User: A glutamate on one of my target's helices sits where the CDR2 and CDR3 loops of a nanobody meet. The target is a halobacterial output domain-containing protein from Halobaculum, or possibly one domain of it.

Target sequence: MSEAVWCGDTEPCVEIVSAVSEATGLPSTRLPPLQRSVDVDALEALVSGDASSSLRIEFEYAGVVVSVGRDGVIALDSVDE

Starting nanobody: QVQLQESGGGLVQPGGSLRLSCAASGFTSSILTYGWFRQAPGKEREFVAASTASGGRTNYADSVKGRFTISTDNAKNTVYLQMNSLNSGDTAVYYCAAARNYLYKPYLERLYDYWGQGTQVTVSS

Here is the predicted structure of the unmutated complex.
């Protein structure tokens, strides 16, 4: 029923987990909690606001390099490939 | 590059249904997000729905929730929009869009890299 992912119910948190799930082929229930890789509240606070900012936050999650910007974009890069 | 071609538009009576298709060609392996937008005469283009290419995450504008369903067939590089219970407010040119990134703000047009020509949907009695 609901996915047991340890992150808030905010746009960036939910979308990051979903994007990584698709990139890795693992269901979100098999991914580690996002909060073990990044402070979810801090991430939300930093990406809130004007989409014109060049701020991007990069961290590793579930073997994937995740980059999140205020512009609304989630970019993924493979650690292995 | 990527080219997008919509099809399936047409004339339909109120309460009717249509299924729009958008076929992607070119370097389609780069597409991570599909979106549908629409523009009624004299109005700004507005977000309708978005889906990741795999179909794992979808988003809808409030005005279409429960009536429209976005879906994907990744093997065919095609995104669909099933439109049910159509009313006159749905009359518009519908545009397919695609992005090379995942989006947590999929309603923002500027995040989409590729756009189709549009297909006309007209709901009239």
């Amino acid at each position: 029923m609901s996915e047991a992912v340890w992150c808030g119910d905010t746009e960036p948190c939910v979308e990051i987990v979903s994007a990584v799930s698709e990139a890795t082929g693992l269901p979100s229930t098999r991914l580690p909690p996002l909060q073990r890789s990044v402070d979810v509240d801090a991430l939300e606070a930093l990406v809130s606001g004007d989409a014109s900012s060049s701020l991007r936050i990069e961290f590793e999650y579930a073997g994937v390099v995740v980059s999140v910007g205020r512009d609304g974009v989630i970019a993924l890069d493979s650690v292995d490939e | 590059q990527v080219q997008l071609q919509e099809s399936g538009g047409g004339l339909v009576q109120p309460g009717g249904s249509l299924r729009l298709s958008c076929a992607a060609s070119g370097f389609t392996s780069s597409i991570l997000t599909y979106g549908w937008f629409r523009q009624a005469p004299g109005k700004e283009r507005e977000f309708v729905a978005a889906s990741t290419a795999s179909g794992g995450r979808t988003n809808y504008a409030d005005s279409v929730k429960g009536r429209f369903t976005i879906s994907t067939d990744n093997a065919k590089n095609t995104v669909y929009l099933q439109m049910n219970s159509l009313n006159s407010g749905d009359t518009a040119v519908y545009y397919c869009a695609a992005a090379r990134n995942y989006l947590y703000k999929p309603y923002l047009e500027r995040l989409y890299d590729y756009w189709g020509q549009g297909t006309q949907v007209t709901v009239s009695s």

How do they fit together?

Model: The structures and binding outcomes here all come from prediction, not experiment. That glutamate is target Glu22, with each chain numbered sequentially rather than by an antibody scheme. It hydrogen bonds to the binder's Thr52, Ser54 and Gly56 in CDR2 and touches Tyr102 in CDR3. CDR3 also pairs backbone to backbone with a target strand at Gly72 and Ile74. Each variant is compared with the template, meaning the best nanobody so far.

User: What happens with binder Tyr104 to Trp?

Model: Tyr104 lies among target Glu11, Pro12, Glu15, Val68 and Gly72 through Ile74, hydrogen bonding to the backbones of Gly69 and Gly72. The substitution is computed to be favorable and enters the template. Trp keeps these contacts and also reaches target Val47, so its larger ring probably fills the pocket better.

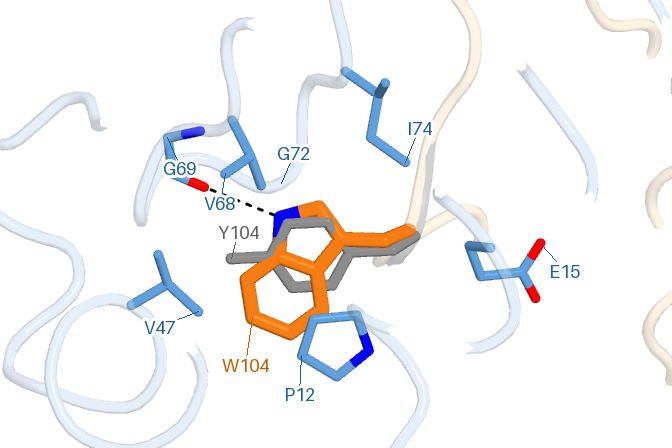
Binder Tyr104 (gray) to Trp (orange), with target residues in blue, including Pro12, Glu15, Val47 and Ile74. Here and below, any dashes link polar atoms that lie close in one sampled model; only those that persist from model to model count as bonds in the text.

User: And binder Tyr102 to Phe?

Model: Tyr102 rests against target Ala19, Glu22 and Leu76, and its backbone pairs with Ile74. Phe is predicted to be neutral, so the template keeps Tyr. The same contacts persist, suggesting that the hydroxyl adds little.

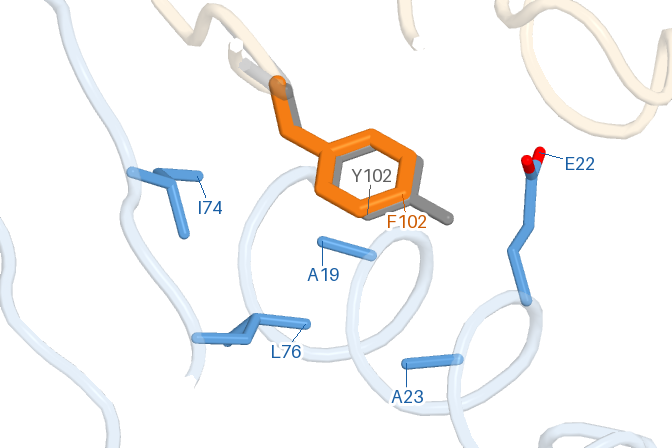
Binder Tyr102 to Phe, beside target Ala19, Glu22 and Leu76.

User: What about Tyr102 to Glu?

Model: This replaces the ring lying on target Ala19, Glu22 and Leu76 with an acid. Predicted binding is far weaker. The backbone pairing survives, but the packing goes and the new charge sits near target Glu22. Binder Gly56, Leu103 and Lys105 also lose contacts, although Lys105 gains a bond to target Gly49. Repulsion probably compounds the loss of the ring.

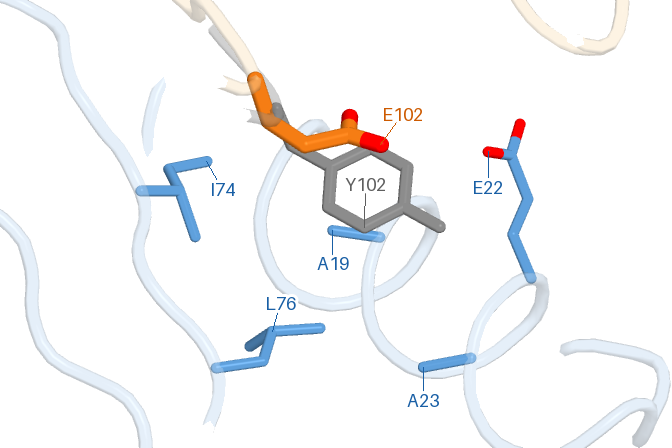
Binder Tyr102 to Glu, with target Ala19, Glu22 and Ile74.

User: How does binder Lys105 to Glu fare?

Model: Lys105 hydrogen bonds to the backbone of target Arg70, and both touches and pairs with Gly72. The substitution is predicted to be strongly deleterious. The variant cannot be placed reliably on the target, so its contacts are unknown. An acid would plausibly be a poor partner for backbone carbonyls and nearby target Asp71.

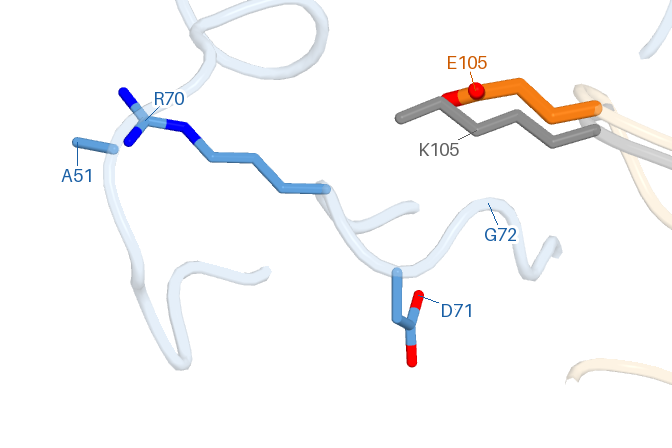
Binder Lys105 to Glu, with target Ala51, Arg70, Asp71 and Gly72.

User: What does binder Tyr102 to Lys do?

Model: The ring against target Ala19, Glu22 and Leu76 gives way to a flexible, positive chain. This is computed to be unfavorable. Lys still touches Ala19 and forms a salt bridge with Glu22, but it loses Leu76, while binder Thr52 and Gly56 let go of Glu22. The charge pair apparently cannot make up for those losses.

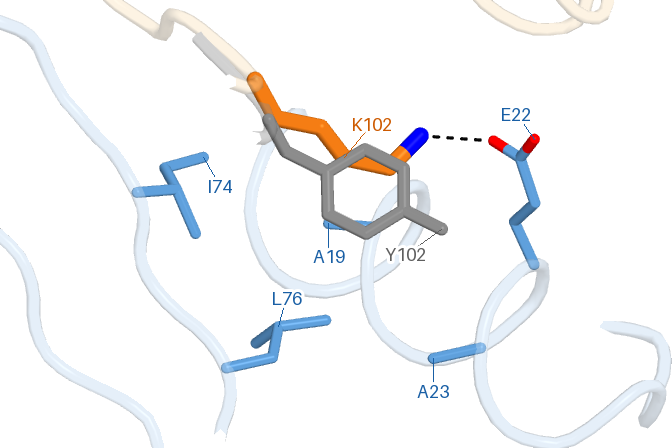
Binder Tyr102 to Lys, near target Ala19, Glu22 and Leu76.

User: And binder Leu103 to Gln?

Model: Leu103 leans on target Val73. With Gln, predicted binding is weaker. It leaves Val73 and only grazes target Glu15, Gly72 and Ile74, and binder Lys105 loses its backbone pairing with Gly72. A polar amide probably suits the valine's nonpolar surface less well than leucine does.

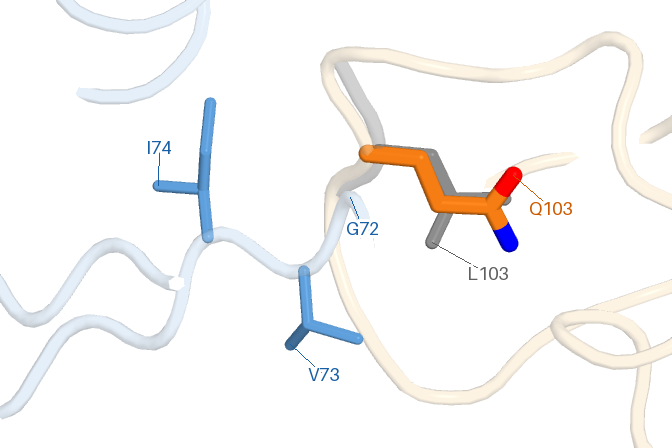
Binder Leu103 to Gln, alongside target Gly72, Val73 and Ile74.

User: In CDR2, what about Gly56 to His?

Model: Binder Gly56 uses its backbone to hydrogen bond with target Glu22. Predicted binding is about the same, and the template stays as it is. His merely brushes Glu22, which suggests that this bond is dispensable.

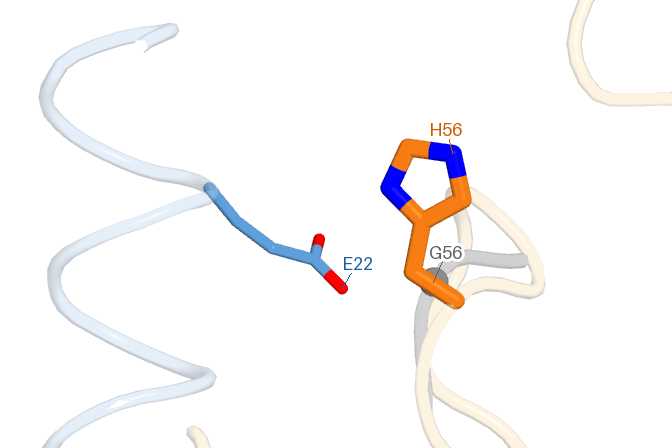
Binder Gly56 to His, with target Glu22.

User: How about binder Tyr102 to Ile?

Model: This puts a branched hydrophobic group where the ring meets target Ala19, Glu22 and Leu76. It is predicted to be deleterious. Ile contacts target Ala19 and Ile74 but misses Glu22 and Leu76, and binder Thr52 and Gly56 again release Glu22. Since Phe is tolerated, the position seems to need an aromatic ring's shape and reach beyond simple hydrophobicity.

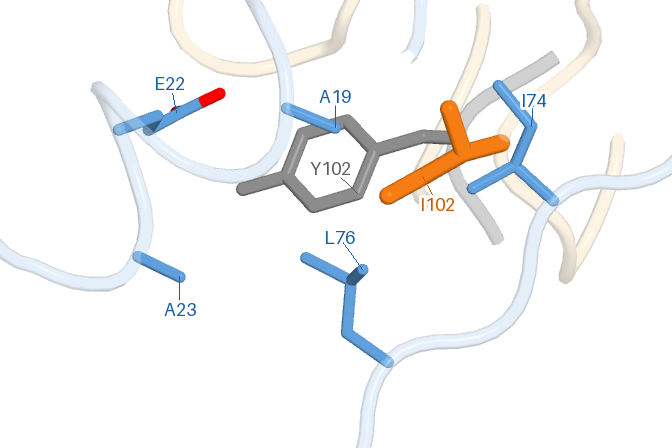
Binder Tyr102 to Ile, among target Ala19, Glu22, Ile74 and Leu76.

User: What follows from binder Asn101 to Gly?

Model: Asn101 sits against target Val73. Removing its side chain is computed to be unfavorable. Gly makes no lasting contact with the target, and its flexibility may also loosen the loop just before the paired stretch.

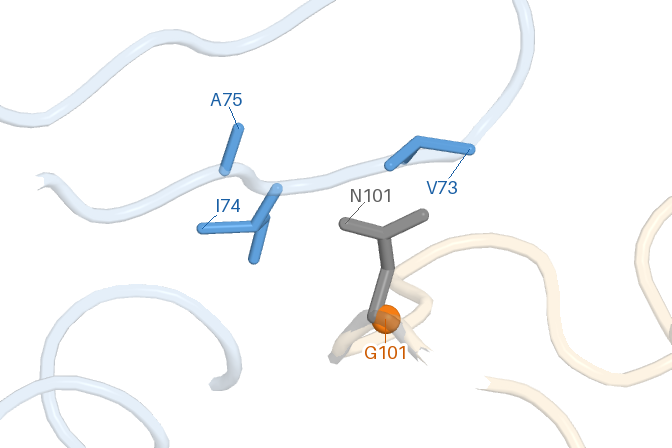
Binder Asn101 to Gly, next to target Val73, Ile74 and Ala75.

User: And binder Pro106 to Tyr?

Model: Pro106 has no consistent contact with the target. Predicted binding is stronger with Tyr, which joins Trp104 in the template. It hydrogen bonds to target Glu11 and lies against Glu15, although binder Leu111 slips off target Val73. The gain likely comes from engaging the helix with a previously idle position.

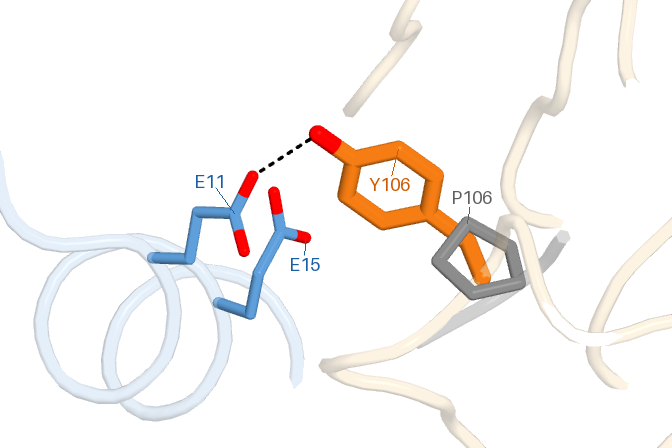
Binder Pro106 to Tyr, with target Glu11 and Glu15.

User: What about binder Leu103 to Arg?

Model: Leu103 still covers target Val73 in this template. Arg is computed to be highly unfavorable. It also touches Val73, and binder Leu111 gains contact with target Asp71, so the contacts do not explain the drop. One possibility is the cost of holding a charge against a nonpolar patch.

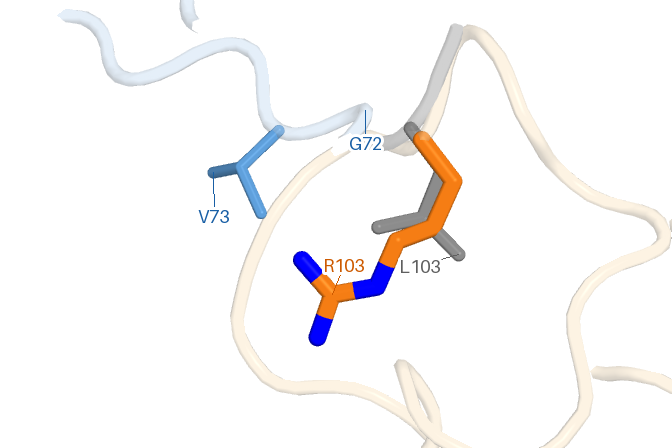
Binder Leu103 to Arg, beside target Gly72 and Val73.

User: How does binder Tyr106 to Asn compare?

Model: Tyr106 bonds to target Glu11 and rests on Glu15. The variant's predicted binding is weaker. Asn only skims Glu15, and binder Asn59 loses its hydrogen bond to that residue. Though polar, Asn is probably too short to do the tyrosine's job.

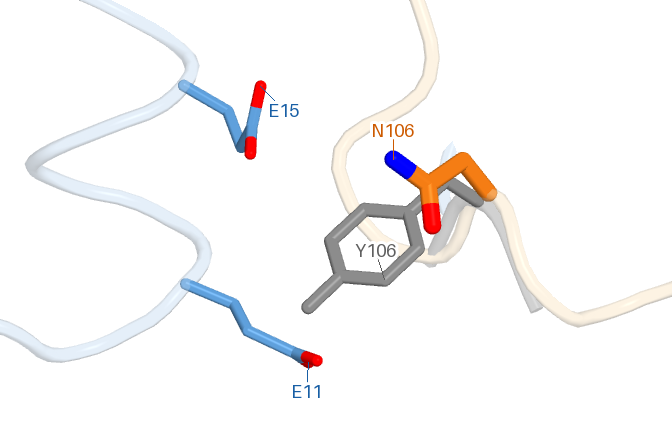
Binder Tyr106 to Asn, near target Glu11 and Glu15.

User: And binder Gly56 to Asn?

Model: The glycine's contact is its backbone bond to target Glu22. This substitution is predicted to be neutral and is not carried forward. Asn lightly touches target Ser21 and Glu22, while binder Ala53 gains a backbone bond to Glu22 and Ser54 settles against it. CDR2 seems able to hold this glutamate in more than one way.

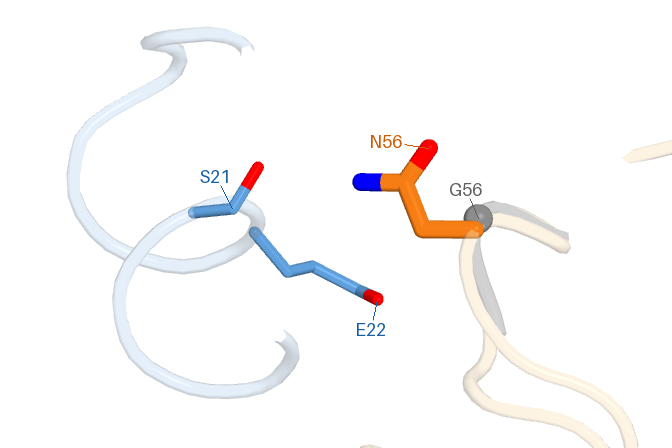
Binder Gly56 to Asn, with target Ser21 and Glu22.

User: What does binder Tyr107 to Arg change?

Model: Tyr107 makes only glancing contact with target Glu11. Predicted binding is essentially unchanged, so Tyr stays. Arg does form a salt bridge with Glu11, but the attraction may only repay the cost of taking both charges partly out of water.

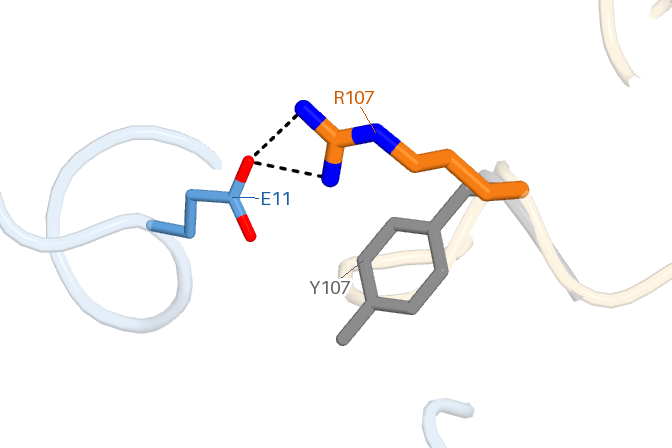
Binder Tyr107 to Arg, beside target Glu11.

User: How about binder Lys105 to Arg?

Model: Lys105 engages the target backbone at Arg70 and Gly72. Arg is predicted to be beneficial and becomes part of the template. It retains those contacts, adds hydrogen bonds to the backbones of target Ser48 and Gly49, and lies against Ala51. Its broad guanidinium group can donate in several directions, which probably lets it bridge the two target loops.

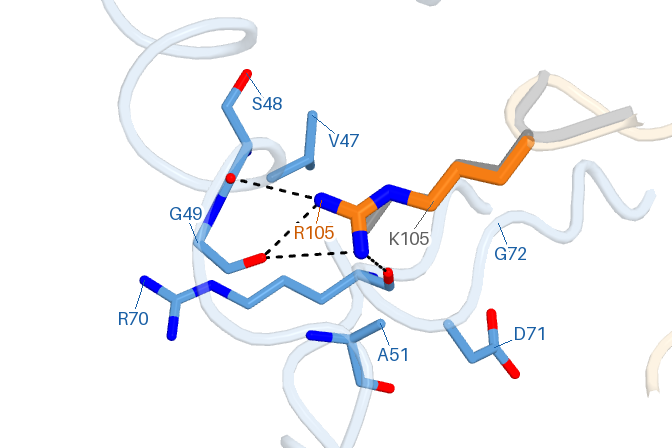
Binder Lys105 to Arg, with target Ser48, Gly49, Ala51, Arg70 and Gly72.

User: And binder Ser54 to Ala?

Model: Ser54 hydrogen bonds to target Glu22. The computed effect is neutral, and the template keeps Ser. Ala trades the bond for simple packing against Glu22, so the hydroxyl appears to matter little.

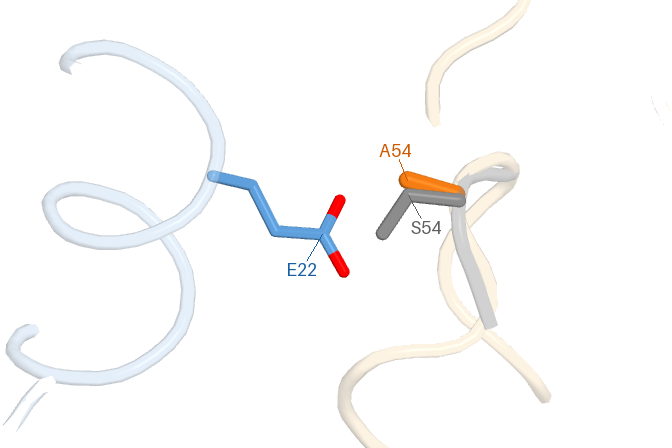
Binder Ser54 to Ala, next to target Glu22.

User: What happens with Trp104 to Tyr in this template?

Model: Binder Trp104 now contacts target Glu11, Pro12, Glu15, Val47, Gly72 and Ile74, and bonds to the backbones of Gly69 and Gly72. Restoring Tyr is predicted to be deleterious. It gains hydrogen bonds to the backbones of target Val47 and Arg70 and packs against Val68 and Gly69, but loses Glu11. Binder Arg105 shifts a bond from target Ser48 to Val47. Because Tyr also reaches Val47 here, Trp's advantage more likely lies in its overall fit than in that contact.

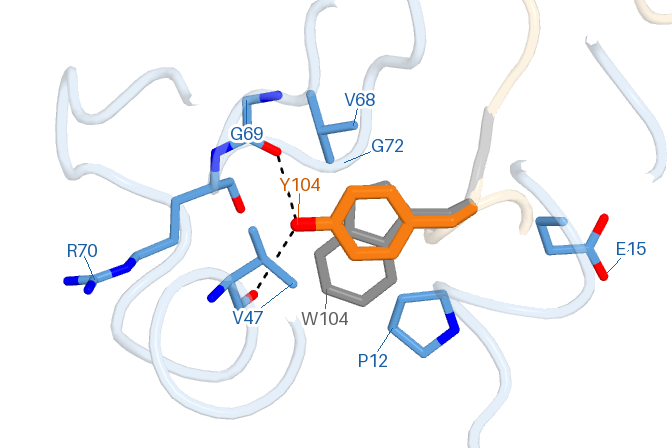
Binder Trp104 to Tyr, among target Pro12, Glu15, Val47, Gly69 and Arg70.

User: And binder Arg105 to Ile?

Model: Arg105 bonds to the backbones of target Ser48, Gly49 and Arg70, touches Ala51 and pairs with Gly72. Ile makes predicted binding weaker. Only the packing and backbone pairing at Gly72 remain, presumably because this shorter side chain has no donors to offer the loops.

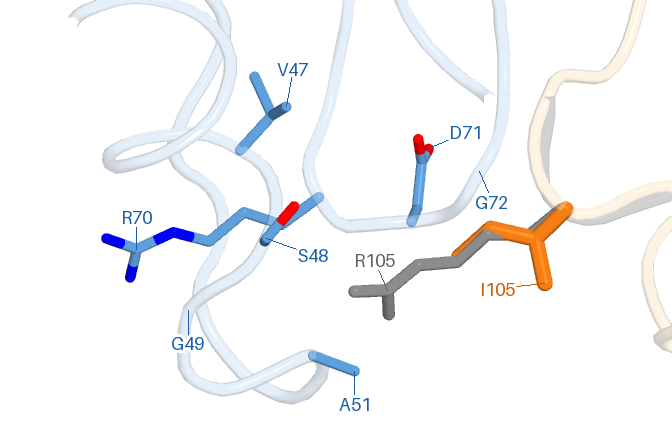
Binder Arg105 to Ile, with target Ser48, Gly49, Arg70 and Gly72.

User: What about binder Arg57 to Gln?

Model: Arg57 lies along target Glu15 and Ser18, forming a salt bridge with Glu15. The substitution is predicted to be neutral, leaving the template unchanged. Gln preserves the packing and hydrogen bonds to Glu15, so a charge seems unnecessary here.

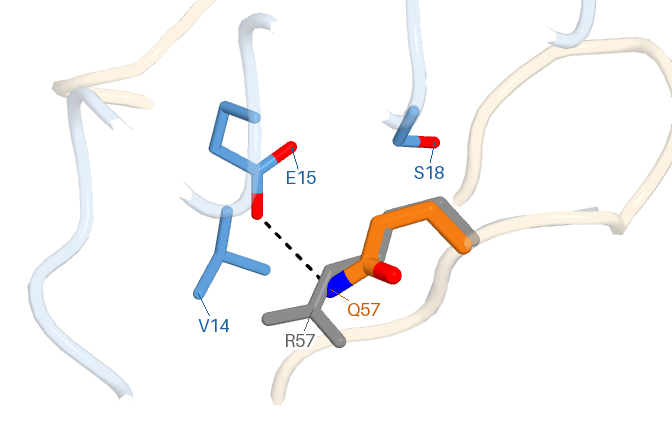
Binder Arg57 to Gln, alongside target Val14, Glu15 and Ser18.

User: Which design comes out best overall?

Model: It combines Tyr104 to Trp, Pro106 to Tyr and Lys105 to Arg, all in CDR3. Its predicted binding is far stronger than the starting nanobody's, and its interface is modelled with confidence.

Final nanobody: QVQLQESGGGLVQPGGSLRLSCAASGFTSSILTYGWFRQAPGKEREFVAASTASGGRTNYADSVKGRFTISTDNAKNTVYLQMNSLNSGDTAVYYCAAARNYLWRYYLERLYDYWGQGTQVTVSS

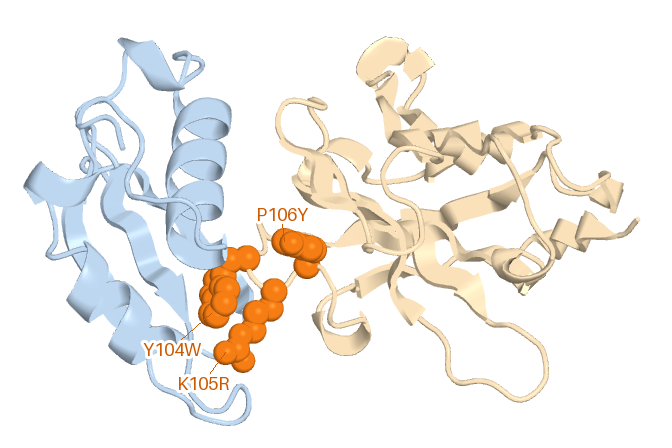
The final complex, with the target pale blue, the binder pale orange and the side chains of binder Trp104, Arg105 and Tyr106 as orange spheres.

User: So what does this target want from a binder?

Model: The predictions favor a CDR3 that pairs with the target strand at Gly72 and Ile74, with binder positions 101 to 106 carrying the interface. Against target Val73, they prefer Asn to Gly at 101, and nonpolar Leu at 103. Position 102 calls for an aromatic ring, Tyr or Phe, over target Ala19, Glu22 and Leu76. Trp suits the pocket at 104, Arg at 105 supplies hydrogen bonds to the target's loop backbones, and Tyr at 106 reaches target Glu11 and Glu15. Binder positions 54, 56, 57 and 107 tolerate the substitutions tried, without predicted gain.

The predictions argue most strongly against Glu at 102 or 105 and Arg at 103. They also disfavor losing the ring at 102 or 106, Gln at 103 and Ile at 105. Although the target helix is acidic, neither new salt bridge to it improves predicted binding. The favored binder instead offers well-fitted aromatic rings, nonpolar cover for the strand and hydrogen bond donors for the target's backbone.